# Antibody variants against an Rrf2 family regulator

The target was an Rrf2 family transcriptional regulator from Pseudomonadota, possibly a single domain of it. The site was a largely helical surface with adjoining loops, where charged and nonpolar side chains lay close together.

Target sequence: MRLTAHTDYALRILLHVAVDPERLVSIAQVADAHAISRNHAMKVVNLLGNAGFLETVRGRNGGFRLGRPADQITLGEVVRLTEPNITPADCGNCLLQAACGLSAILRQAMSAFLAELDAHTLADAAAGTRLPFLLGVPS

Starting antibody Fv: VH: QVQLVQSGAEVKKPGASVKVSCKASGYTFTDHYMHWVRQAPGQGLEWMGYIFPSKGRTKYNEKFRGKATMTSDTSASTAYMELSSLRSDDTAVYYCARQIIFSNALDYWGQGTTVTVSS VL: DIVMTQSPSTLSASVGDRVTITCKASQDIRNRLAWYQQKPGKAPKLLISDATYLESGVPSRFSGSGSGTEFTLTISSLQPDDFATYFCQQYLKYPWTFGQGTKLEIK

In silico complex, binder last:
Amino acid sequence: MRLTAHTDYALRILLHVAVDPERLVSIAQVADAHAISRNHAMKVVNLLGNAGFLETVRGRNGGFRLGRPADQITLGEVVRLTEPNITPADCGNCLLQAACGLSAILRQAMSAFLAELDAHTLADAAAGTRLPFLLGVPS
Amino acid sequence: QVQLVQSGAEVKKPGASVKVSCKASGYTFTDHYMHWVRQAPGQGLEWMGYIFPSKGRTKYNEKFRGKATMTSDTSASTAYMELSSLRSDDTAVYYCARQIIFSNALDYWGQGTTVTVSS
Amino acid sequence: DIVMTQSPSTLSASVGDRVTITCKASQDIRNRLAWYQQKPGKAPKLLISDATYLESGVPSRFSGSGSGTEFTLTISSLQPDDFATYFCQQYLKYPWTFGQGTKLEIK
């Protein structure tokens, strides 16, 4: 199973700003740092700002920064925002008992996946990241 | 099957506190956010906040910060909400509600606990 | 806070009618909207999540549509069991907020 590129970019952008949460970052900076097209970065930043994960600042010296403390953003919240079709096949529409049994197992596996993401914050992920190293800041 | 069973109705004086319980069964309690929603008489629904029982992580609607305190006991599969310094405008039905893991919607609700604050 | 405004506040209809209830958000909430049904003295019941996803066990006569700022709940053929109050709720941005409700009365 693979998360969408949209979700991957959202997580990368959030981790980027979480490393230095008071610093404003531009679309160009985050797109260049993560090899993301400016159009994709702009769409992701718009979604994250719309949902309050990012705070945007208008103007010549504007940009965006983290909109909530990193220890108050779970990875599960981000995935639910950015993955529009994360819900597995609904067993309630299945009339065959064997198919319902398999669907229930798959729902339980996806539930465990999201429960694990809910147990971890953006701050937890940022603490383990190599972003300072990748951005040319020795760790 | 999923059930959320709340504690019984409470009648309190202004200035008192009350602790409402919500006992969960039929699912893994620690996998789901538990939310609290109030409904004042003749009014709509108002989101109060949540707890994530696995970590005890809470989030409050700022309107209720300092008024409500949300806790949980994972060994009893029970969520709690305490309301302090009760006033007559705290009179309402208080619901606990489980969040769907796959979205943010609330798929199962407790039966509600009526809290009446009167002198 | 994102204000959710429902219309109409009260709707009278007959069994078999097609009924539409509207919910407007004060800002773009994408598809992060749920619909609930509440009968007198009962807790709300989730009908629809993510604007259009019909929840398990909900009759197929219920459907949701819309995105952005305007959303509708449709009952294609009203049944006596559908007499209730209906609420929309946004969950894009905290604090999560509900519409004021639409009371559906059967003529």

Every structure and binding outcome here came from computation rather than experiment. Antibody residues are marked HC (heavy chain) or LC (light chain), and unmarked residues belong to the target. Numbering is sequential along each chain.

## The aromatic side chains and CDR-H3

The first candidate made the swaps HC Y33→A / HC F102→S. The CDR-H1 tyrosine had hydrogen-bonded to T74 and D118, while the CDR-H3 phenylalanine had nestled among T87, P88, R107, M110, S111 and L114. The pair was predicted to weaken binding greatly. The complex could not be modelled reliably, probably because small side chains could not replace the packing of two rings.

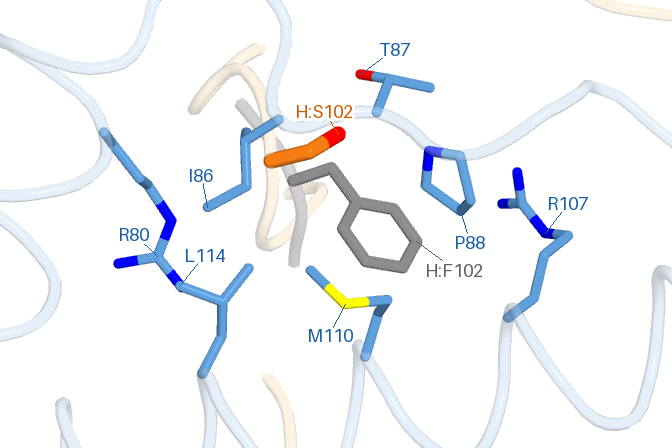
HC F102→S laid onto the earlier pose near R107, M110 and L114, with the old side chain gray, the new one orange and target residues blue. Throughout, dashed lines are the polar contacts of just the one model drawn; only those that persist from model to model count as bonds in the text.

In HC F52→L / LC Y53→T, the CDR-H2 phenylalanine had rested on D118 and the CDR-L2 tyrosine had hydrogen-bonded to D90. Predicted binding diminished relative to the start, and no dependable placement emerged. Either shorter side chain may have failed to reach its partner.

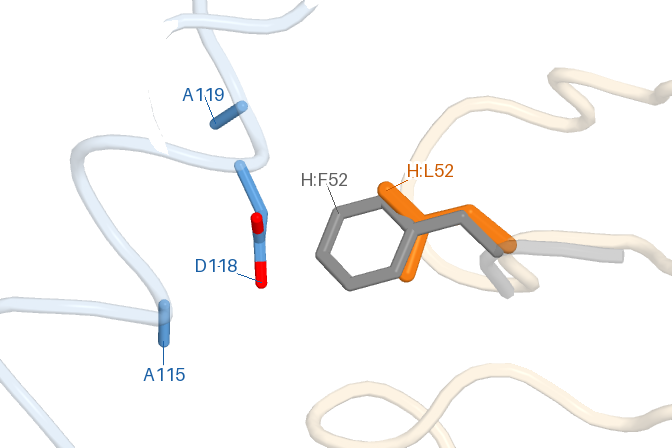
HC F52→L beside A115, D118 and A119.

HC F102→L / LC Y94→N changed the ring beside R107 and M110, along with a CDR-L3 tyrosine that had leaned on R68 and hydrogen-bonded to E77. These swaps were predicted to weaken binding, so the start remained the best design so far. The new contacts were uncertain, and the loss could have come from either position.

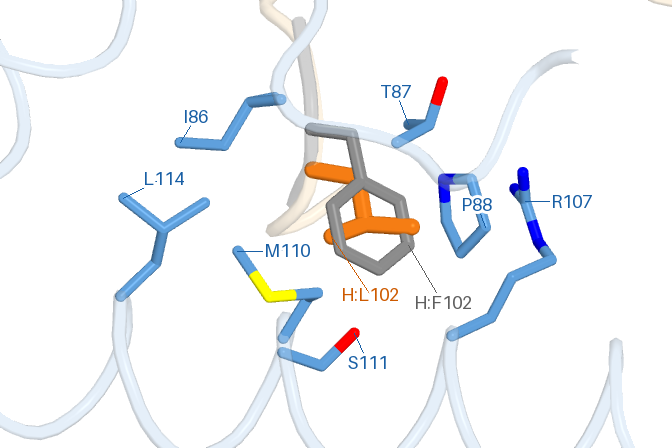
HC F102→L among T87, P88, R107 and M110.

HC N104→E replaced a CDR-H3 asparagine that had only grazed R80. It was predicted to strengthen binding and was carried forward. The glutamate lay against R80, suggesting that its extra length and negative charge suited the arginine. Elsewhere, hydrogen bonds formed from LC Q27 to the N50 backbone and from LC D50 to T87, while those from LC D28 to N50 and LC R32 to L81 disappeared.

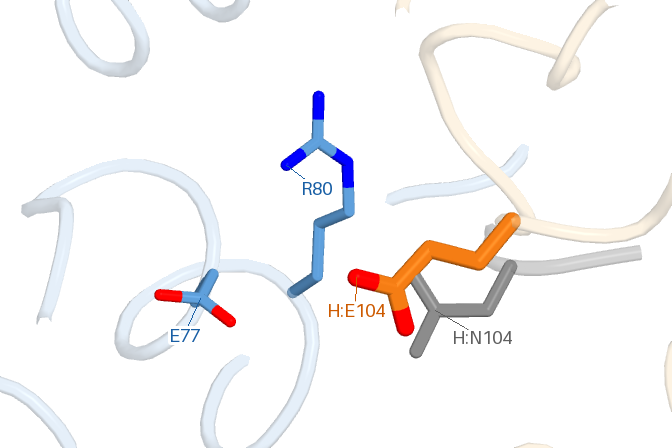
HC N104→E with E77 and R80.

## CDR-H2 and the surface around D118

HC K55→I / HC S103→N altered a CDR-H2 lysine that had lain against A119 and a CDR-H3 serine that had brushed T87. Against the best design so far, predicted binding diminished sharply. No trustworthy structure was available to explain the drop or divide it between the swaps.

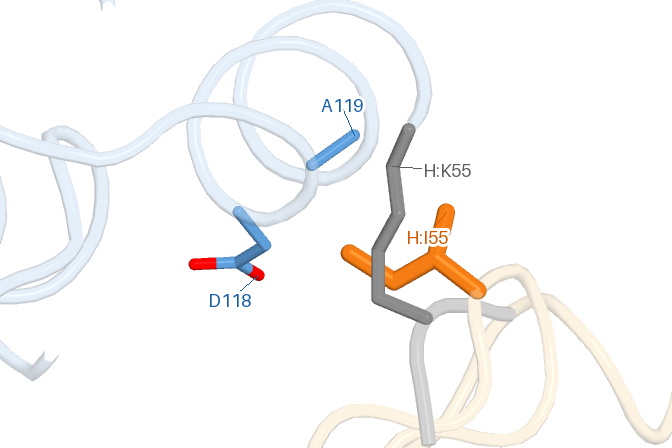
HC K55→I next to D118 and A119.

HC R57→N shortened a CDR-H2 arginine that had contacted T74 and T121 and hydrogen-bonded to the D118 backbone. This swap alone was predicted to weaken binding severely. The antibody's position became uncertain, but asparagine was probably too short to reach that backbone.

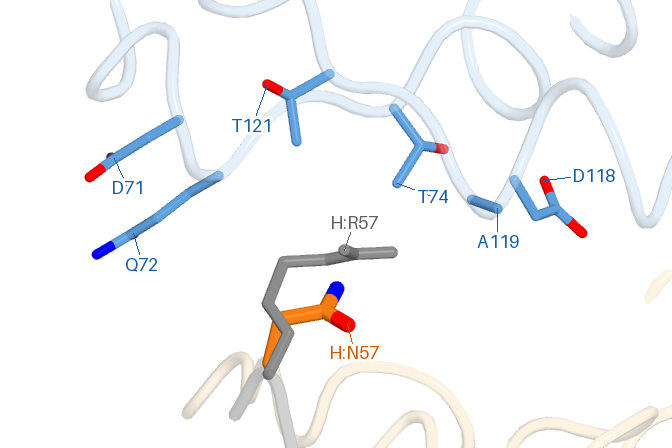
HC R57→N near T74, D118 and T121.

## CDR-L1 and the helix bearing N50

LC R30→Y exchanged a CDR-L1 arginine that, in the best design so far, had rested on L47. The swap was predicted to boost binding and was kept. Tyrosine preserved that contact and hydrogen-bonded to N50, although the bonds from LC D50 to T87 and LC Y94 to E77 were lost. A ring tipped with a hydroxyl plausibly suited a spot where a leucine adjoined a polar amide.

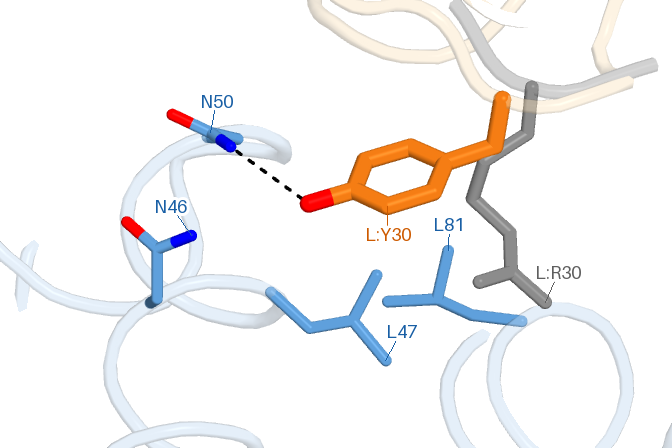
LC R30→Y with N46, L47, N50 and L81.

## Contacts across both chains

In HC Y33→R / LC Q27→Y, the old tyrosine had sat against D118 and the CDR-L1 glutamine had hydrogen-bonded to the N50 backbone. Together the swaps were predicted to diminish binding. The arginine formed a salt bridge with E77 but also approached the positive R80, and the new tyrosine found no lasting partner. Repulsion and the missing N50 bond may have outweighed the salt bridge, though other contacts shifted too.

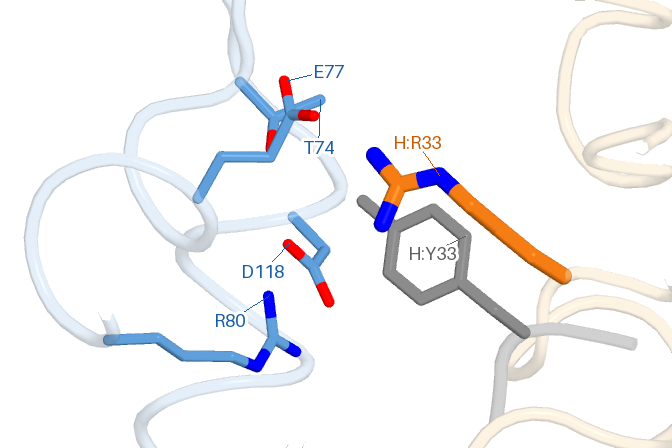
HC Y33→R among T74, E77, R80 and D118.

HC R57→K kept the charge of the arginine that had touched T74 and bonded to the D118 backbone. Predicted binding weakened greatly. The lysine turned to Q72 and the D71 backbone instead. Taken with the asparagine result, this suggested that the position needed arginine's reach and branched hydrogen-bonding head more than charge alone.

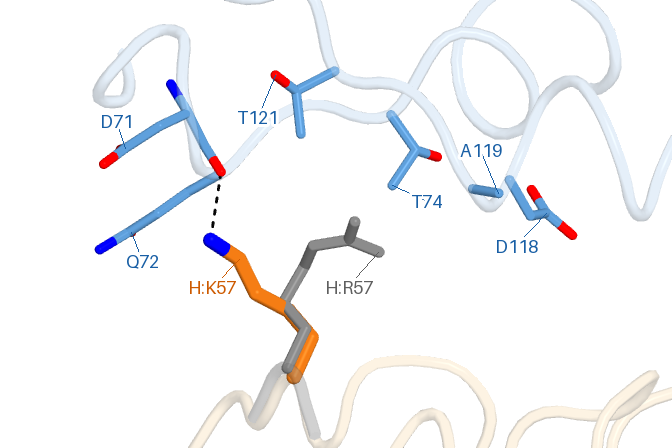
HC R57→K near D71, Q72, T74 and D118.

HC Q99→D / LC K93→W replaced a CDR-H3 glutamine at the fringe of R80 and a CDR-L3 lysine that had lain across A51 and G52. The candidate was predicted to diminish binding steeply and gave no reliable complex. Tryptophan may have been too bulky, or the aspartate's charge costly to bury, but neither was tested alone.

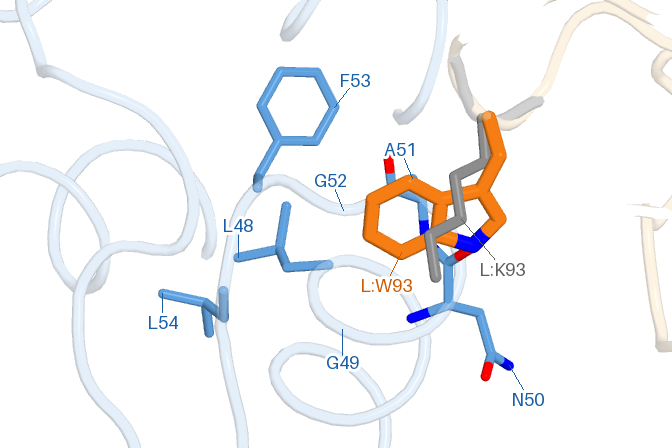
LC K93→W laid onto the earlier pose beside N50, A51 and G52.

LC Y30→K exchanged the tyrosine that had contacted L47 and hydrogen-bonded to N50. It was predicted to weaken binding. Lysine still reached L47 but lost N50, and the return of the LC Y94 bond to E77 did not compensate. Tyrosine had now outranked both flexible, positive residues here, perhaps because its ring held the hydroxyl in place.

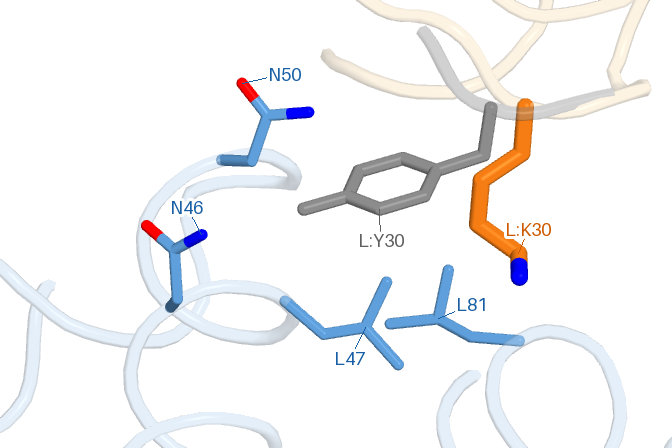
LC Y30→K facing L47 and N50.

With HC K55→R / LC Q27→K, the contacts at stake were the lysine's with A119 and the glutamine's bond to the N50 backbone. Modelled binding diminished. The arginine kept A119 and added a hydrogen bond to its backbone, whereas LC K27 hardly reached N50. That lost light-chain bond was a plausible cause, though it was not isolated.

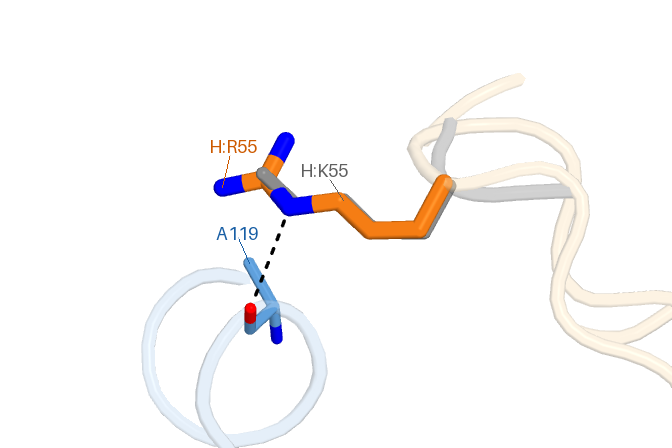
HC K55→R alongside A119.

## The heavy-chain loops from R80 to A119

HC Y33→A / HC F102→A trimmed the ring on D118 and the ring lodged beside R107, M110 and L114 to methyl groups. A large weakening of binding was predicted, with no settled placement. As in the first candidate, lost aromatic packing was the likely cause.

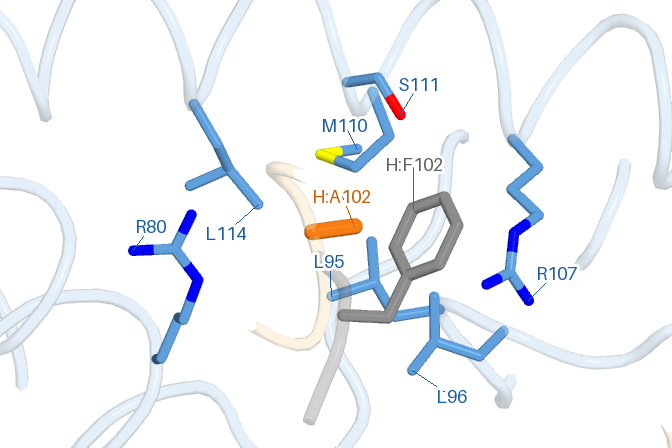
HC F102→A near R107, M110, S111 and L114.

HC Y33→H / HC S54→K changed the same tyrosine on D118 and a CDR-H2 serine that had no consistent target contact. The pair was predicted to strengthen binding, and both swaps joined the best design so far. Histidine kept a ring against D118, while the lysine skimmed A115 and A119. These contacts did not clearly explain the gain, and neither swap could take sole credit.

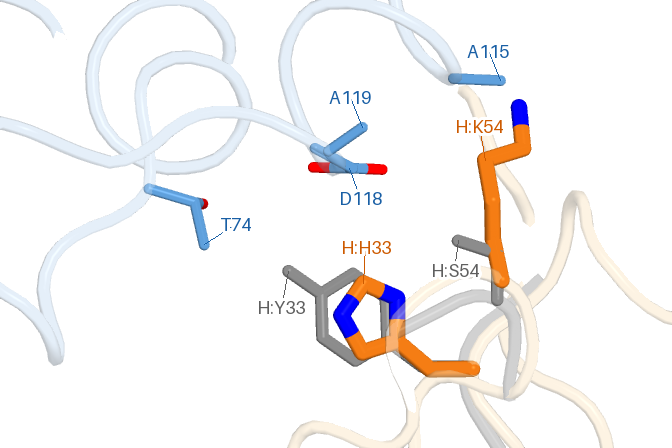
HC Y33→H / HC S54→K with T74, A115, D118 and A119.

HC I100→N / HC I101→S made two CDR-H3 residues polar. The first isoleucine had lacked a regular partner, while the second had touched S111 and L114 and bonded to R80 through its own backbone. The candidate was predicted to boost binding and became the best design so far. Serine gave up L114 but kept the other contacts, and the asparagine stayed unengaged. R80 gained a hydrogen bond with the HC F102 backbone and a salt bridge with HC E104, so the loop may have settled more snugly around it.

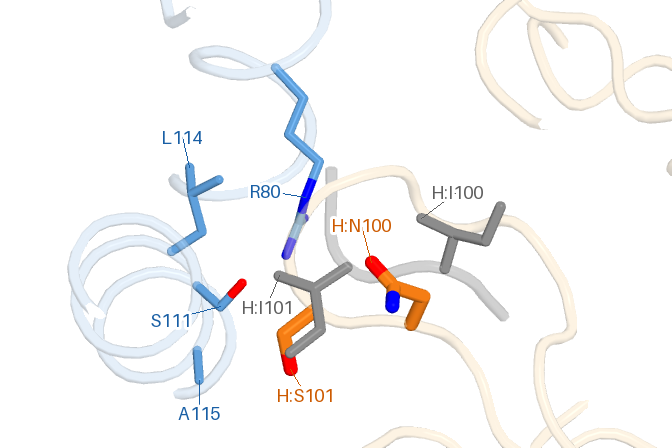
HC I100→N / HC I101→S near R80, S111, L114 and A115.

HC D31→N removed the charge from a CDR-H1 aspartate that by then only brushed A115. Predicted binding was essentially unchanged, and the swap was not kept. Asparagine made the same faint contact.

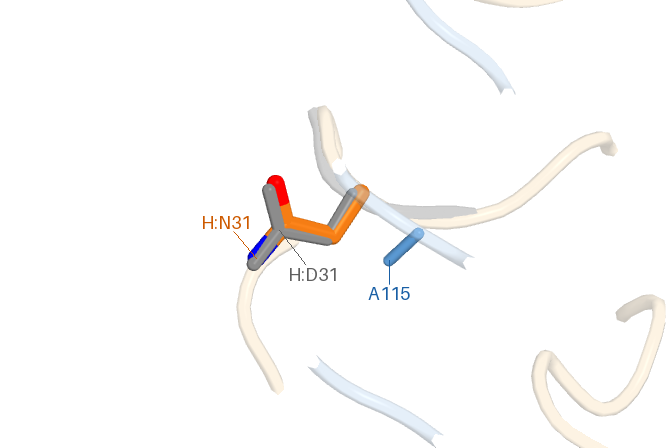
HC D31→N beside A115.

HC D31→S put a smaller residue in place of that aspartate at the edge of A115. It was predicted to leave binding about level, so aspartate stayed. Serine also just grazed A115, suggesting that this position contributed little.

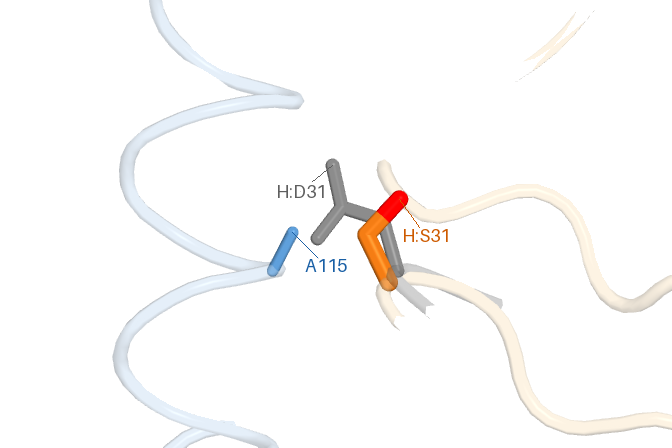
HC D31→S beside A115.

## The interface as a whole

The best design overall carried HC Y33→H / HC S54→K / HC I100→N / HC I101→S / HC N104→E / LC R30→Y. Together these swaps were predicted to strengthen binding greatly over the start, and the interface was modelled with confidence.

Final sequence: VH: QVQLVQSGAEVKKPGASVKVSCKASGYTFTDHHMHWVRQAPGQGLEWMGYIFPKKGRTKYNEKFRGKATMTSDTSASTAYMELSSLRSDDTAVYYCARQNSFSEALDYWGQGTTVTVSS VL: DIVMTQSPSTLSASVGDRVTITCKASQDIYNRLAWYQQKPGKAPKLLISDATYLESGVPSRFSGSGSGTEFTLTISSLQPDDFATYFCQQYLKYPWTFGQGTKLEIK

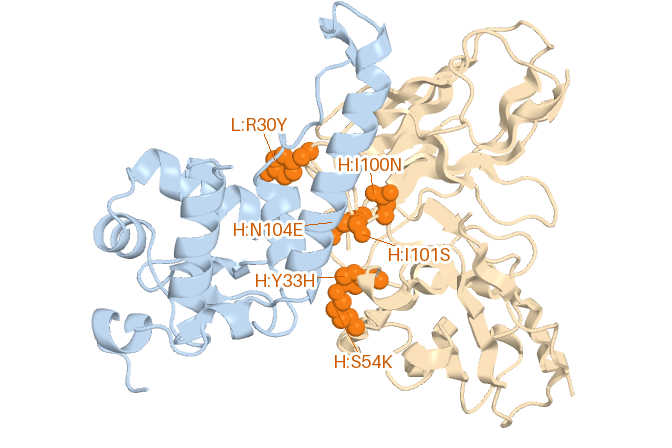
The whole final complex, with the target pale blue, the antibody pale orange and side chains that differ from the start as orange spheres.

The predictions favored a CDR-H3 built around R80, with glutamate at HC 104, backbone hydrogen bonds from HC 101 and HC 102, and phenylalanine at HC 102 against I86, R107 and M110. At D118 they favored arginine at HC 57, with rings at HC 33 and HC 52. Near L47 and N50 they favored tyrosine at LC 30 and, less certainly, glutamine at LC 27. The evidence was cleanest for HC 57, HC 104 and LC 30, each of which was changed alone, while HC 31 tolerated both small polar substitutes.

The predictions argued against lysine or asparagine at HC 57, a flexible positive residue at LC 30, and stripping the rings from HC 33 and HC 102 together. More tentatively, they discouraged placing a positive charge near R80, even one that paired with E77.